# Designing a nanobody against Mesorhizobium YbgF

## The starting interface

The starting design was a nanobody (VHH) modelled against a largely helical face of YbgF, a Tol-Pal system protein from Mesorhizobium. The target sequence may represent a single domain.

Target: MVAALPATDDPEELYRNSYQFILSGDYGTAEQGFRDHIARFPKDAKTADAHYWLGESLLGQQKYRDAAETFLAASKDYPKAKKAPDMLLKLGVSLVGLNQRDVACATFGEIGKRYPNVSGTLKERVKQERALAAC

Starting nanobody: QVQLQESGGGLVQAGGSLRLSCAASGSLGIGSILGWYRQAPGKEREQVAGILNDLITYYADSVKGRFTISRDNDTVYLQMNSLKPEDTAVYYCAARVPETPYSRESTYYWGQGTQVTVSS

In silico complex, binder last:
Amino acid sequence: MVAALPATDDPEELYRNSYQFILSGDYGTAEQGFRDHIARFPKDAKTADAHYWLGESLLGQQKYRDAAETFLAASKDYPKAKKAPDMLLKLGVSLVGLNQRDVACATFGEIGKRYPNVSGTLKERVKQERALAAC
Amino acid sequence: QVQLQESGGGLVQAGGSLRLSCAASGSLGIGSILGWYRQAPGKEREQVAGILNDLITYYADSVKGRFTISRDNDTVYLQMNSLKPEDTAVYYCAARVPETPYSRESTYYWGQGTQVTVSS
Repeated sequence: MVAALPATDDPEELYRNSYQFILSGDYGTAEQGFRDHIARFPKDAKTADAHYWLGESLLGQQKYRDAAETFLAASKDYPKAKKAPDMLLKLGVSLVGLNQRDVACATFGEIGKRYPNVSGTLKERVKQERALAAC
Repeated sequence: QVQLQESGGGLVQAGGSLRLSCAASGSLGIGSILGWYRQAPGKEREQVAGILNDLITYYADSVKGRFTISRDNDTVYLQMNSLKPEDTAVYYCAARVPETPYSRESTYYWGQGTQVTVSS
């Protein structure tokens, strides 16, 4: 079966369609869709989130260097986005995938410093990822 | 290939300060970590500080609060304040460069080292 993104000029429709490929685990198609969203709609309200899902698409493909680069750039460009703490968490996960444990551990620690008011759920995710990385 | 050139070492009295510089040339990916290591006589080389891009820094416990790593384009710096005789070592600039997009392996590149001597 060949999965393809429907052509659209609507950033919300493109975002939703790309997200469906995240849910189905078709990370290659999801990557294409979120790259297209970012390139065509750089000022859209969902663009910070699109960068996040691009990173997730790359991480799901085990492209750890590309994922780390994506999350790092997104963290720098969108430090106040709702997903900014999640971008740092996933940067850390990507760095673990690159066997860069020391900097991954520092990245996980940075979340609490930059985003002290994150949800309890995210705090538990950070704790879990630190434990898995043997921080 | 990455080349690293250190400068700024020297002799300083306890409590003093030094600033080390390391010029990096060559191709560095965003997943590359620049940093400083040190090796005292008769001891193993140890990590002192590292920086990913200009966003994530880390420090060995022995230098936290006294040393600051920073980066300006192709140059990484180590500001060393409140120096102690225990900080006497050869300081090496290093770059960890991932080999491929999928690789868990990194290549390490090292500078030649610069001597820091802290007298009582």

Residues are numbered sequentially along each chain, not by an antibody scheme. All structures and outcomes here came from computation, not from experiment.

The binder's CDR2 loop laid L52, L55 and I56 across a mostly nonpolar patch that included target L72, L95 and V103, while its N53 and D54 engaged target K76. CDR1 touched the target through I30 and I33. Binder Q47, Y58 and R96 converged on target D102, and CDR3 also reached target Q62, K63, R65 and Q100. Each design was made from, and compared with, the best one so far, called the template.

## CDR1 and CDR2 on the target helices

The first design carried I30F in CDR1, and its predicted binding worsened. The isoleucine had rested against target E69 and L72, whereas the phenylalanine variant could not be placed reliably. The larger, rigid ring may have been hard to accommodate against this helix.

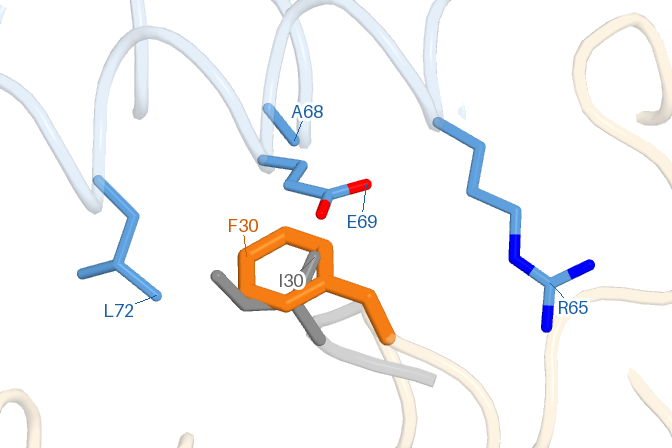
I30F beside target R65, A68, E69 and L72, with the old side chain gray, the new one orange and target residues blue. Only one of the repeated predictions is pictured each time, with dashes for its possible hydrogen bonds; the text follows the consensus of the predictions, so the two can differ.

Computationally, the binder carrying I56T in CDR2 compared very unfavorably with the template. I56 had lain against target V103, A106, T107 and E110; with threonine, no dependable binding position emerged. Threonine keeps the branched shape but is shorter and polar, so it probably covered this largely nonpolar surface poorly.

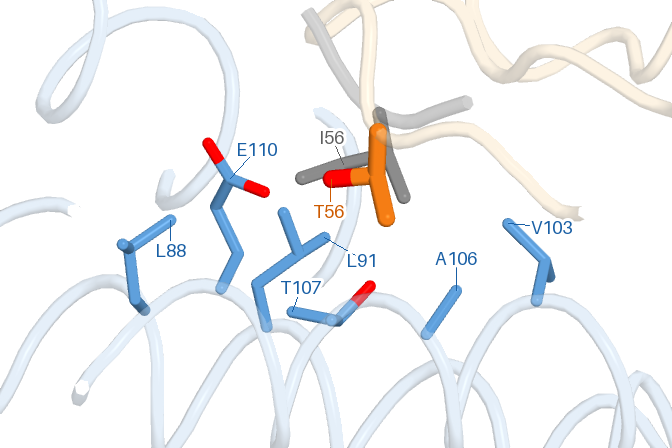
I56T, overlaid on the earlier pose, with target V103, A106, T107 and E110.

In terms of predicted binding, I56L with Y58F was a large step backward, and the binder's placement became uncertain. Leucine moved the branch point of the side chain facing target V103 and T107, while phenylalanine removed the hydroxyl that had hydrogen-bonded to target D102. Either change, or both, could have been responsible.

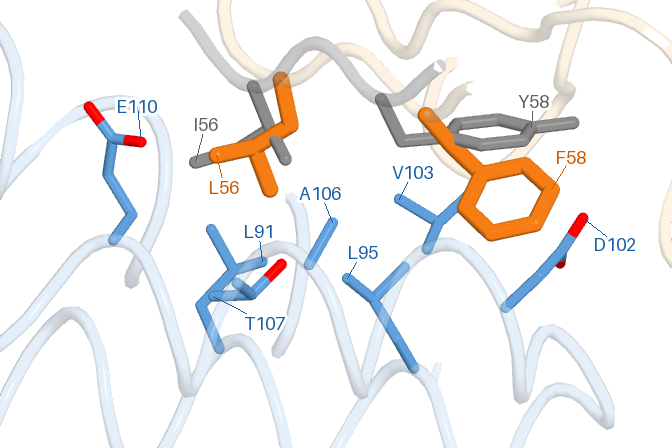
I56L and Y58F near target D102, V103, A106, T107 and E110.

The mutation D54G, also in CDR2, impaired modelled binding. The aspartate had formed a salt bridge with target K76, and the glycine variant had no clearly defined binding position. Loss of the charge pair is a plausible cause, as is the extra flexibility of glycine. The starting design remained the template.

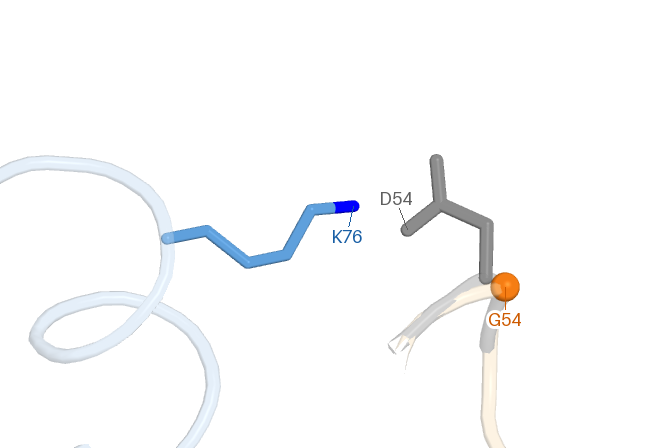
D54G opposite target K76.

## CDR3 near target Q100

With S106P in CDR3, predicted binding improved. Serine's hydrogen bond to target Q100 gave way to simple contact between the proline ring and that residue. Elsewhere, binder I30 reached target A73, binder N53 settled against target K76, and the backbone of binder E99 hydrogen-bonded to target R65. Proline restricts backbone motion and may have steadied the loop. This design became the template.

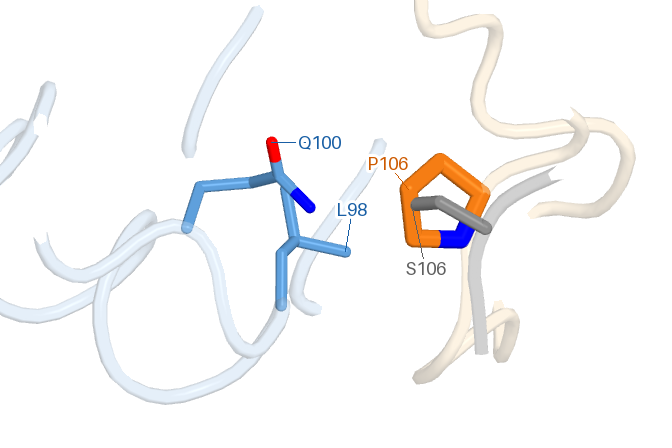
S106P beside target L98 and Q100.

The design carrying P98H in CDR3 was computed to bind far less favorably than this template. The proline had touched target R65, but the histidine met target Q100 and the whole binder shifted. Binder I30 traded target A73 for A68, and binder R104 reached target N99. Binder I33 lost target Q100, however, and framework Q47 lost its hydrogen bond to target D102. In this setting, histidine apparently fitted only by disturbing other contacts, and it was not kept.

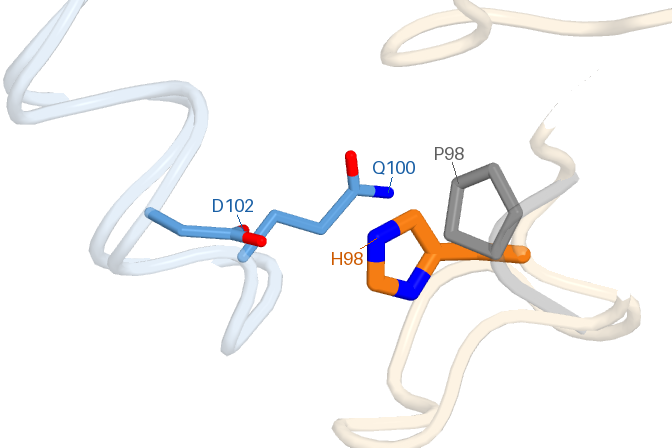
P98H near target Q100 and D102, with the old binder overlaid on the new pose.

## The patch around target L72

Pairing L52W in CDR2 with S103L in CDR3 was a large setback for predicted binding. L52 had nestled among target L72, L91, L95 and V103, while S103 had only grazed target L98. The variant could not be positioned with confidence. Tryptophan may have overfilled the leucine's site, although the two mutations were not tested separately.

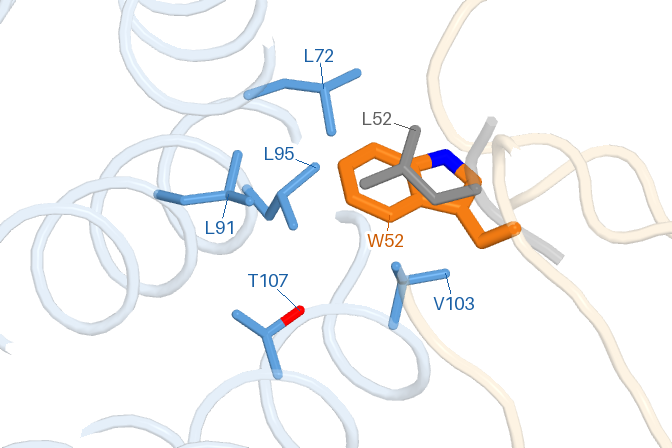
L52W among target L72, L91, L95 and V103.

The binder was next changed by G31T in CDR1 and L55F in CDR2, which enhanced modelled binding. Glycine had scarcely reached target E69 and L72, whereas threonine lay against A68 and E69. Phenylalanine kept the leucine's contacts with target L72, K76 and R114, including the backbone hydrogen bond to R114, and added S75, L88 and L91. Binder P98 also gained target L98, while binder I30, L52 and N53 lost close contact with target A73, L91 and K76, respectively. Both larger side chains plausibly filled vacant space, so neither can take sole credit. Both entered the template.

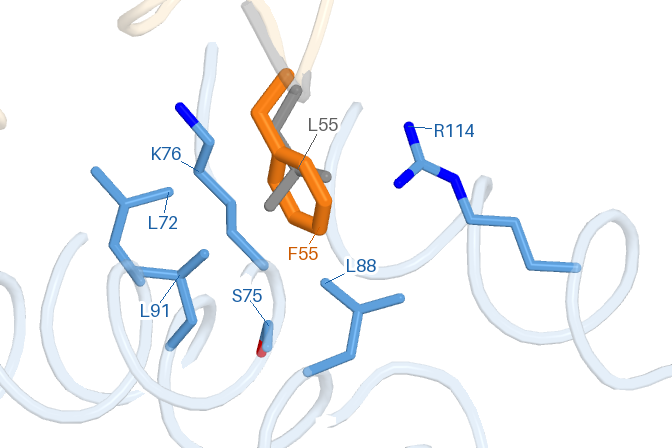
L55F with target L72, S75, K76, L88, L91 and R114.

With L52R, predicted binding worsened sharply. The leucine had contacted target L72, L95 and V103, and the arginine variant yielded no trustworthy arrangement. A long, charged side chain is costly to bury among nonpolar residues, which probably explains the result.

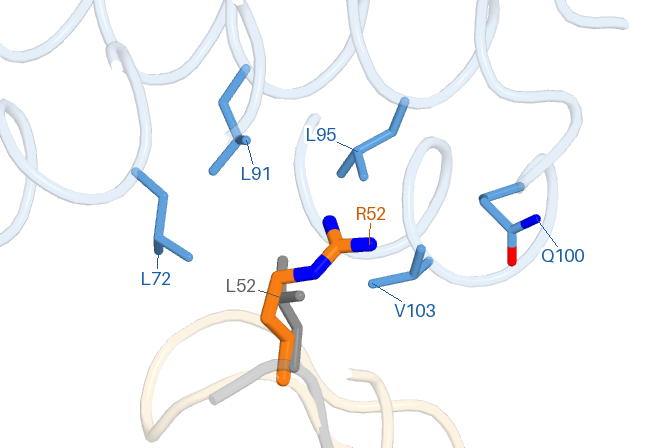
L52R, overlaid on the earlier pose, with target L72, L91, L95 and V103.

## The helix carrying target E69

Computationally, the binder carrying I30L bound comparably to the template. Leucine kept the contact with target E69 but lost that with L72. Taken with I30F, this suggested that the site tolerated a reshaped aliphatic side chain better than an aromatic ring. The template kept isoleucine.

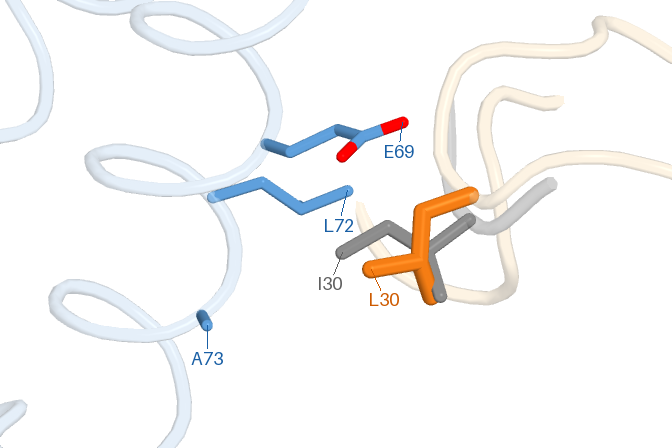
I30L beside target E69, L72 and A73.

T31D combined with the reversion P106S was a step backward in predicted binding. Threonine had touched target A68 and E69. Aspartate gave up A68 and formed a salt bridge with target R65, but also brought its negative charge close to E69. Serine restored the hydrogen bond to target Q100, which the proline by then only brushed. Binder P98 and P101 also regained target R65, and binder Y102 regained K63. Charge repulsion, a looser CDR3, or both may have outweighed these additions.

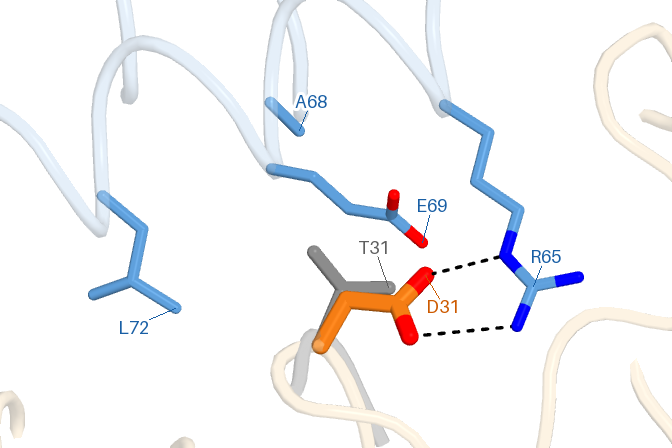
T31D near target R65, A68, E69 and L72.

## Binder positions 98 and 52

P98H was then introduced into the template containing T31 and F55, and it enhanced modelled binding. The proline had touched only target L98. Histidine contacted target R65, L98 and Q100, hydrogen-bonded to the backbone of L98, and used its own backbone to bond with R65. Binder L52, P101 and Y102 also picked up target L91, R65 and K63, respectively.

The same mutation had done considerable harm before G31T and L55F were present. That pair may have seated the binder so that histidine could fit, showing how a mutation's effect can depend on its background. This design became the template.

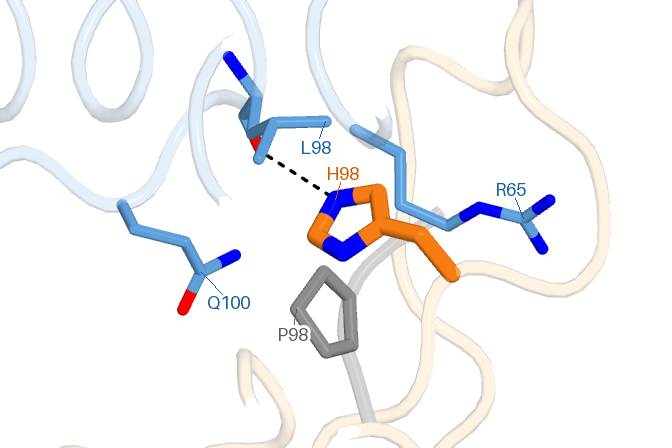
P98H with target R65, L98 and Q100.

With L52S, predicted binding fell steeply. The leucine had bridged target L72, L91, L95 and V103, and the serine variant's position on the target was unresolved. A small, polar side chain probably left this hydrophobic site unfilled.

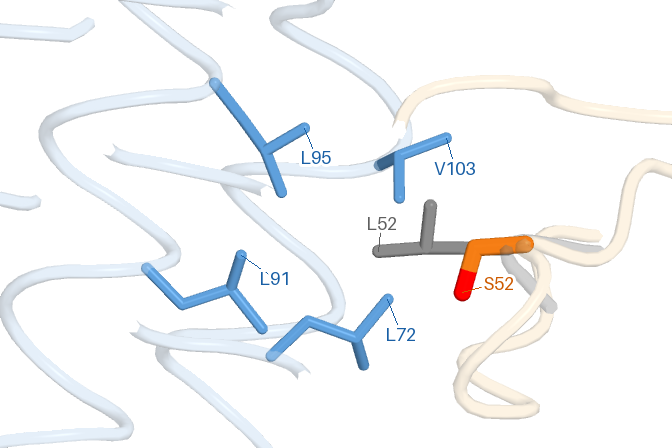
L52S, overlaid on the earlier pose, with target L72, L91, L95 and V103.

The design carrying H98W was computed to bind about as well as the template. Tryptophan retained the contacts with target R65, L98 and Q100 and the backbone hydrogen bond to R65, but lost the bond to the backbone of L98. Either that bond mattered little or the larger ring compensated. Histidine stayed.

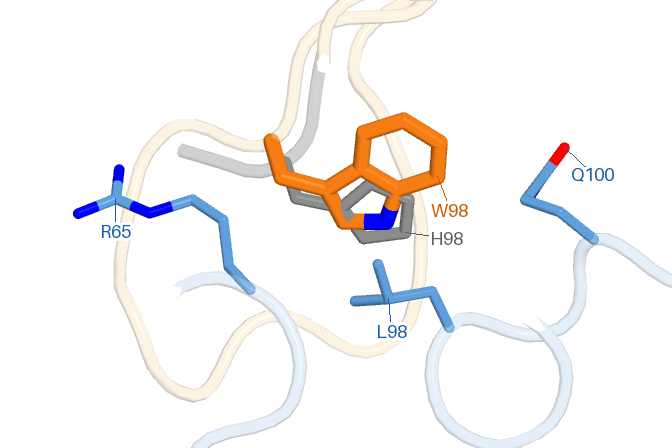
H98W with target R65, L98 and Q100.

For predicted binding, L52I together with T100K in CDR3 was a loss. Isoleucine kept target L72, L95 and V103 but missed L91, and lysine, like the threonine before it, hardly met target R65. Binder Y58 gained a hydrogen bond to target D102 and contact with V103, while binder I56 lost V103. Altered branching may have loosened the hydrophobic fit, but an effect of the added positive charge cannot be excluded. Neither mutation was kept.

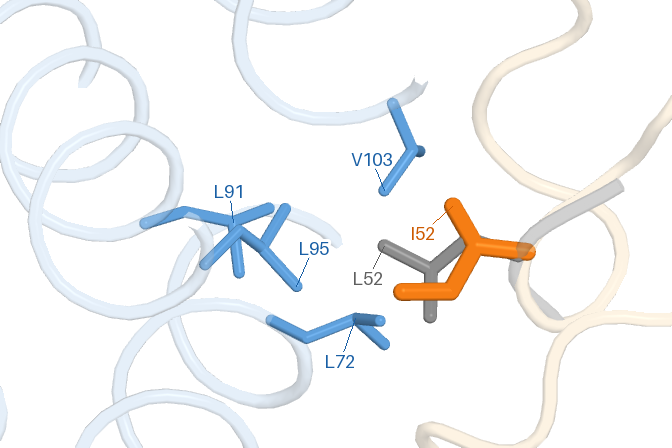
L52I among target L72, L91, L95 and V103.

## CDR3 near target D66

The mutation P101S had no net effect on modelled binding. Proline had rested against target R65 and D66. Serine touched K63 and D66, hydrogen-bonded to D66, and made backbone-to-backbone hydrogen bonds with target Y64 and R65. These bonds may only have offset the loss of proline's rigidity and the cost of displacing water. The template was unchanged.

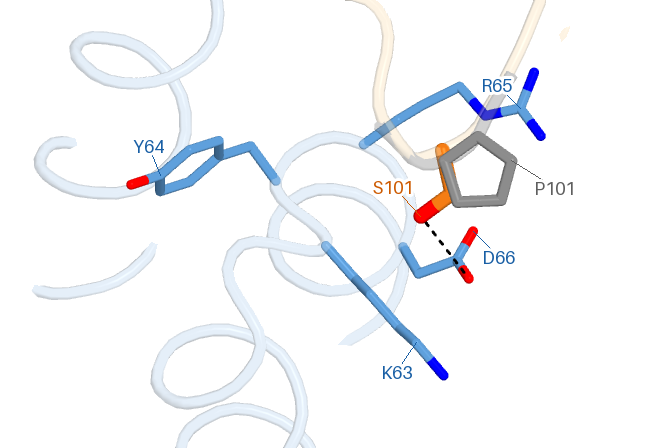
P101S alongside target K63, Y64, R65 and D66.

With P101Q, predicted binding held steady. Glutamine kept the proline's contact with target D66 but not R65, and binder E105 gained contact with target N99. The similar results for three quite different residues suggested a permissive position, and proline was retained.

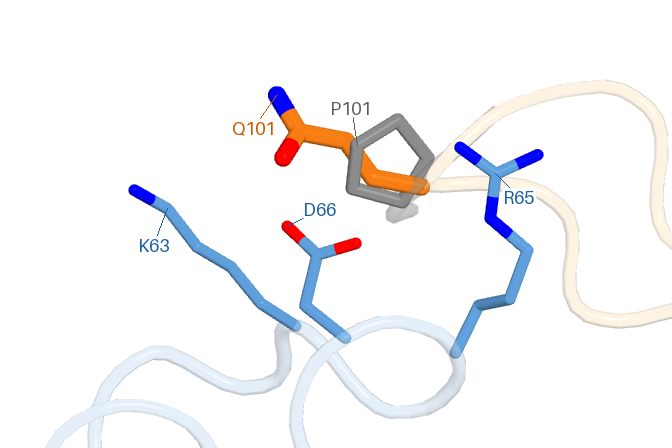
P101Q near target K63, R65 and D66.

## What the target favors

The best design combined G31T, L55F, P98H and S106P. It had a confidently modelled interface and was predicted to bind far better than the starting nanobody.

Final nanobody: QVQLQESGGGLVQAGGSLRLSCAASGSLGITSILGWYRQAPGKEREQVAGILNDFITYYADSVKGRFTISRDNDTVYLQMNSLKPEDTAVYYCAARVHETPYSREPTYYWGQGTQVTVSS

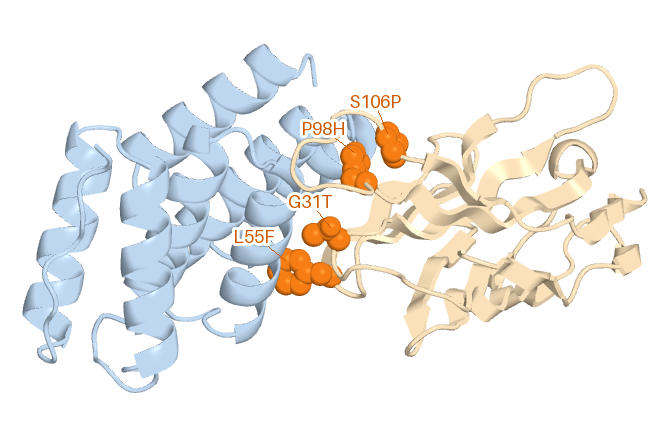
The final complex, with the target pale blue, the binder pale orange and side chains that differ from the start shown as orange spheres.

The predictions favor a closely fitted hydrophobic CDR2. Binder position 52 suits leucine, set among target L72, L91, L95 and V103; the charged and small polar replacements were strongly disfavored, and bulkier or differently branched ones appeared only in poorer double mutants. Position 56 favors isoleucine against target V103, A106 and T107. Phenylalanine at 55, reaching target L88 and L91, was favored together with threonine at 31.

Around this core, the models favor keeping binder D54 opposite target K76, and the best design retained binder Q47, Y58 and R96 around target D102. Position 30 suits isoleucine or leucine over phenylalanine, and a negative charge at 31, close to target E69, is suspect.

In CDR3, the predictions favor proline at 106 and, with T31 and F55 in place, histidine or tryptophan at 98 to span target R65, L98 and Q100. Position 101 accepts proline, serine or glutamine. Extra hydrogen bonds or salt bridges did not by themselves ensure better predicted binding, and the changes most worth avoiding are those that disturb the hydrophobic fit of CDR2.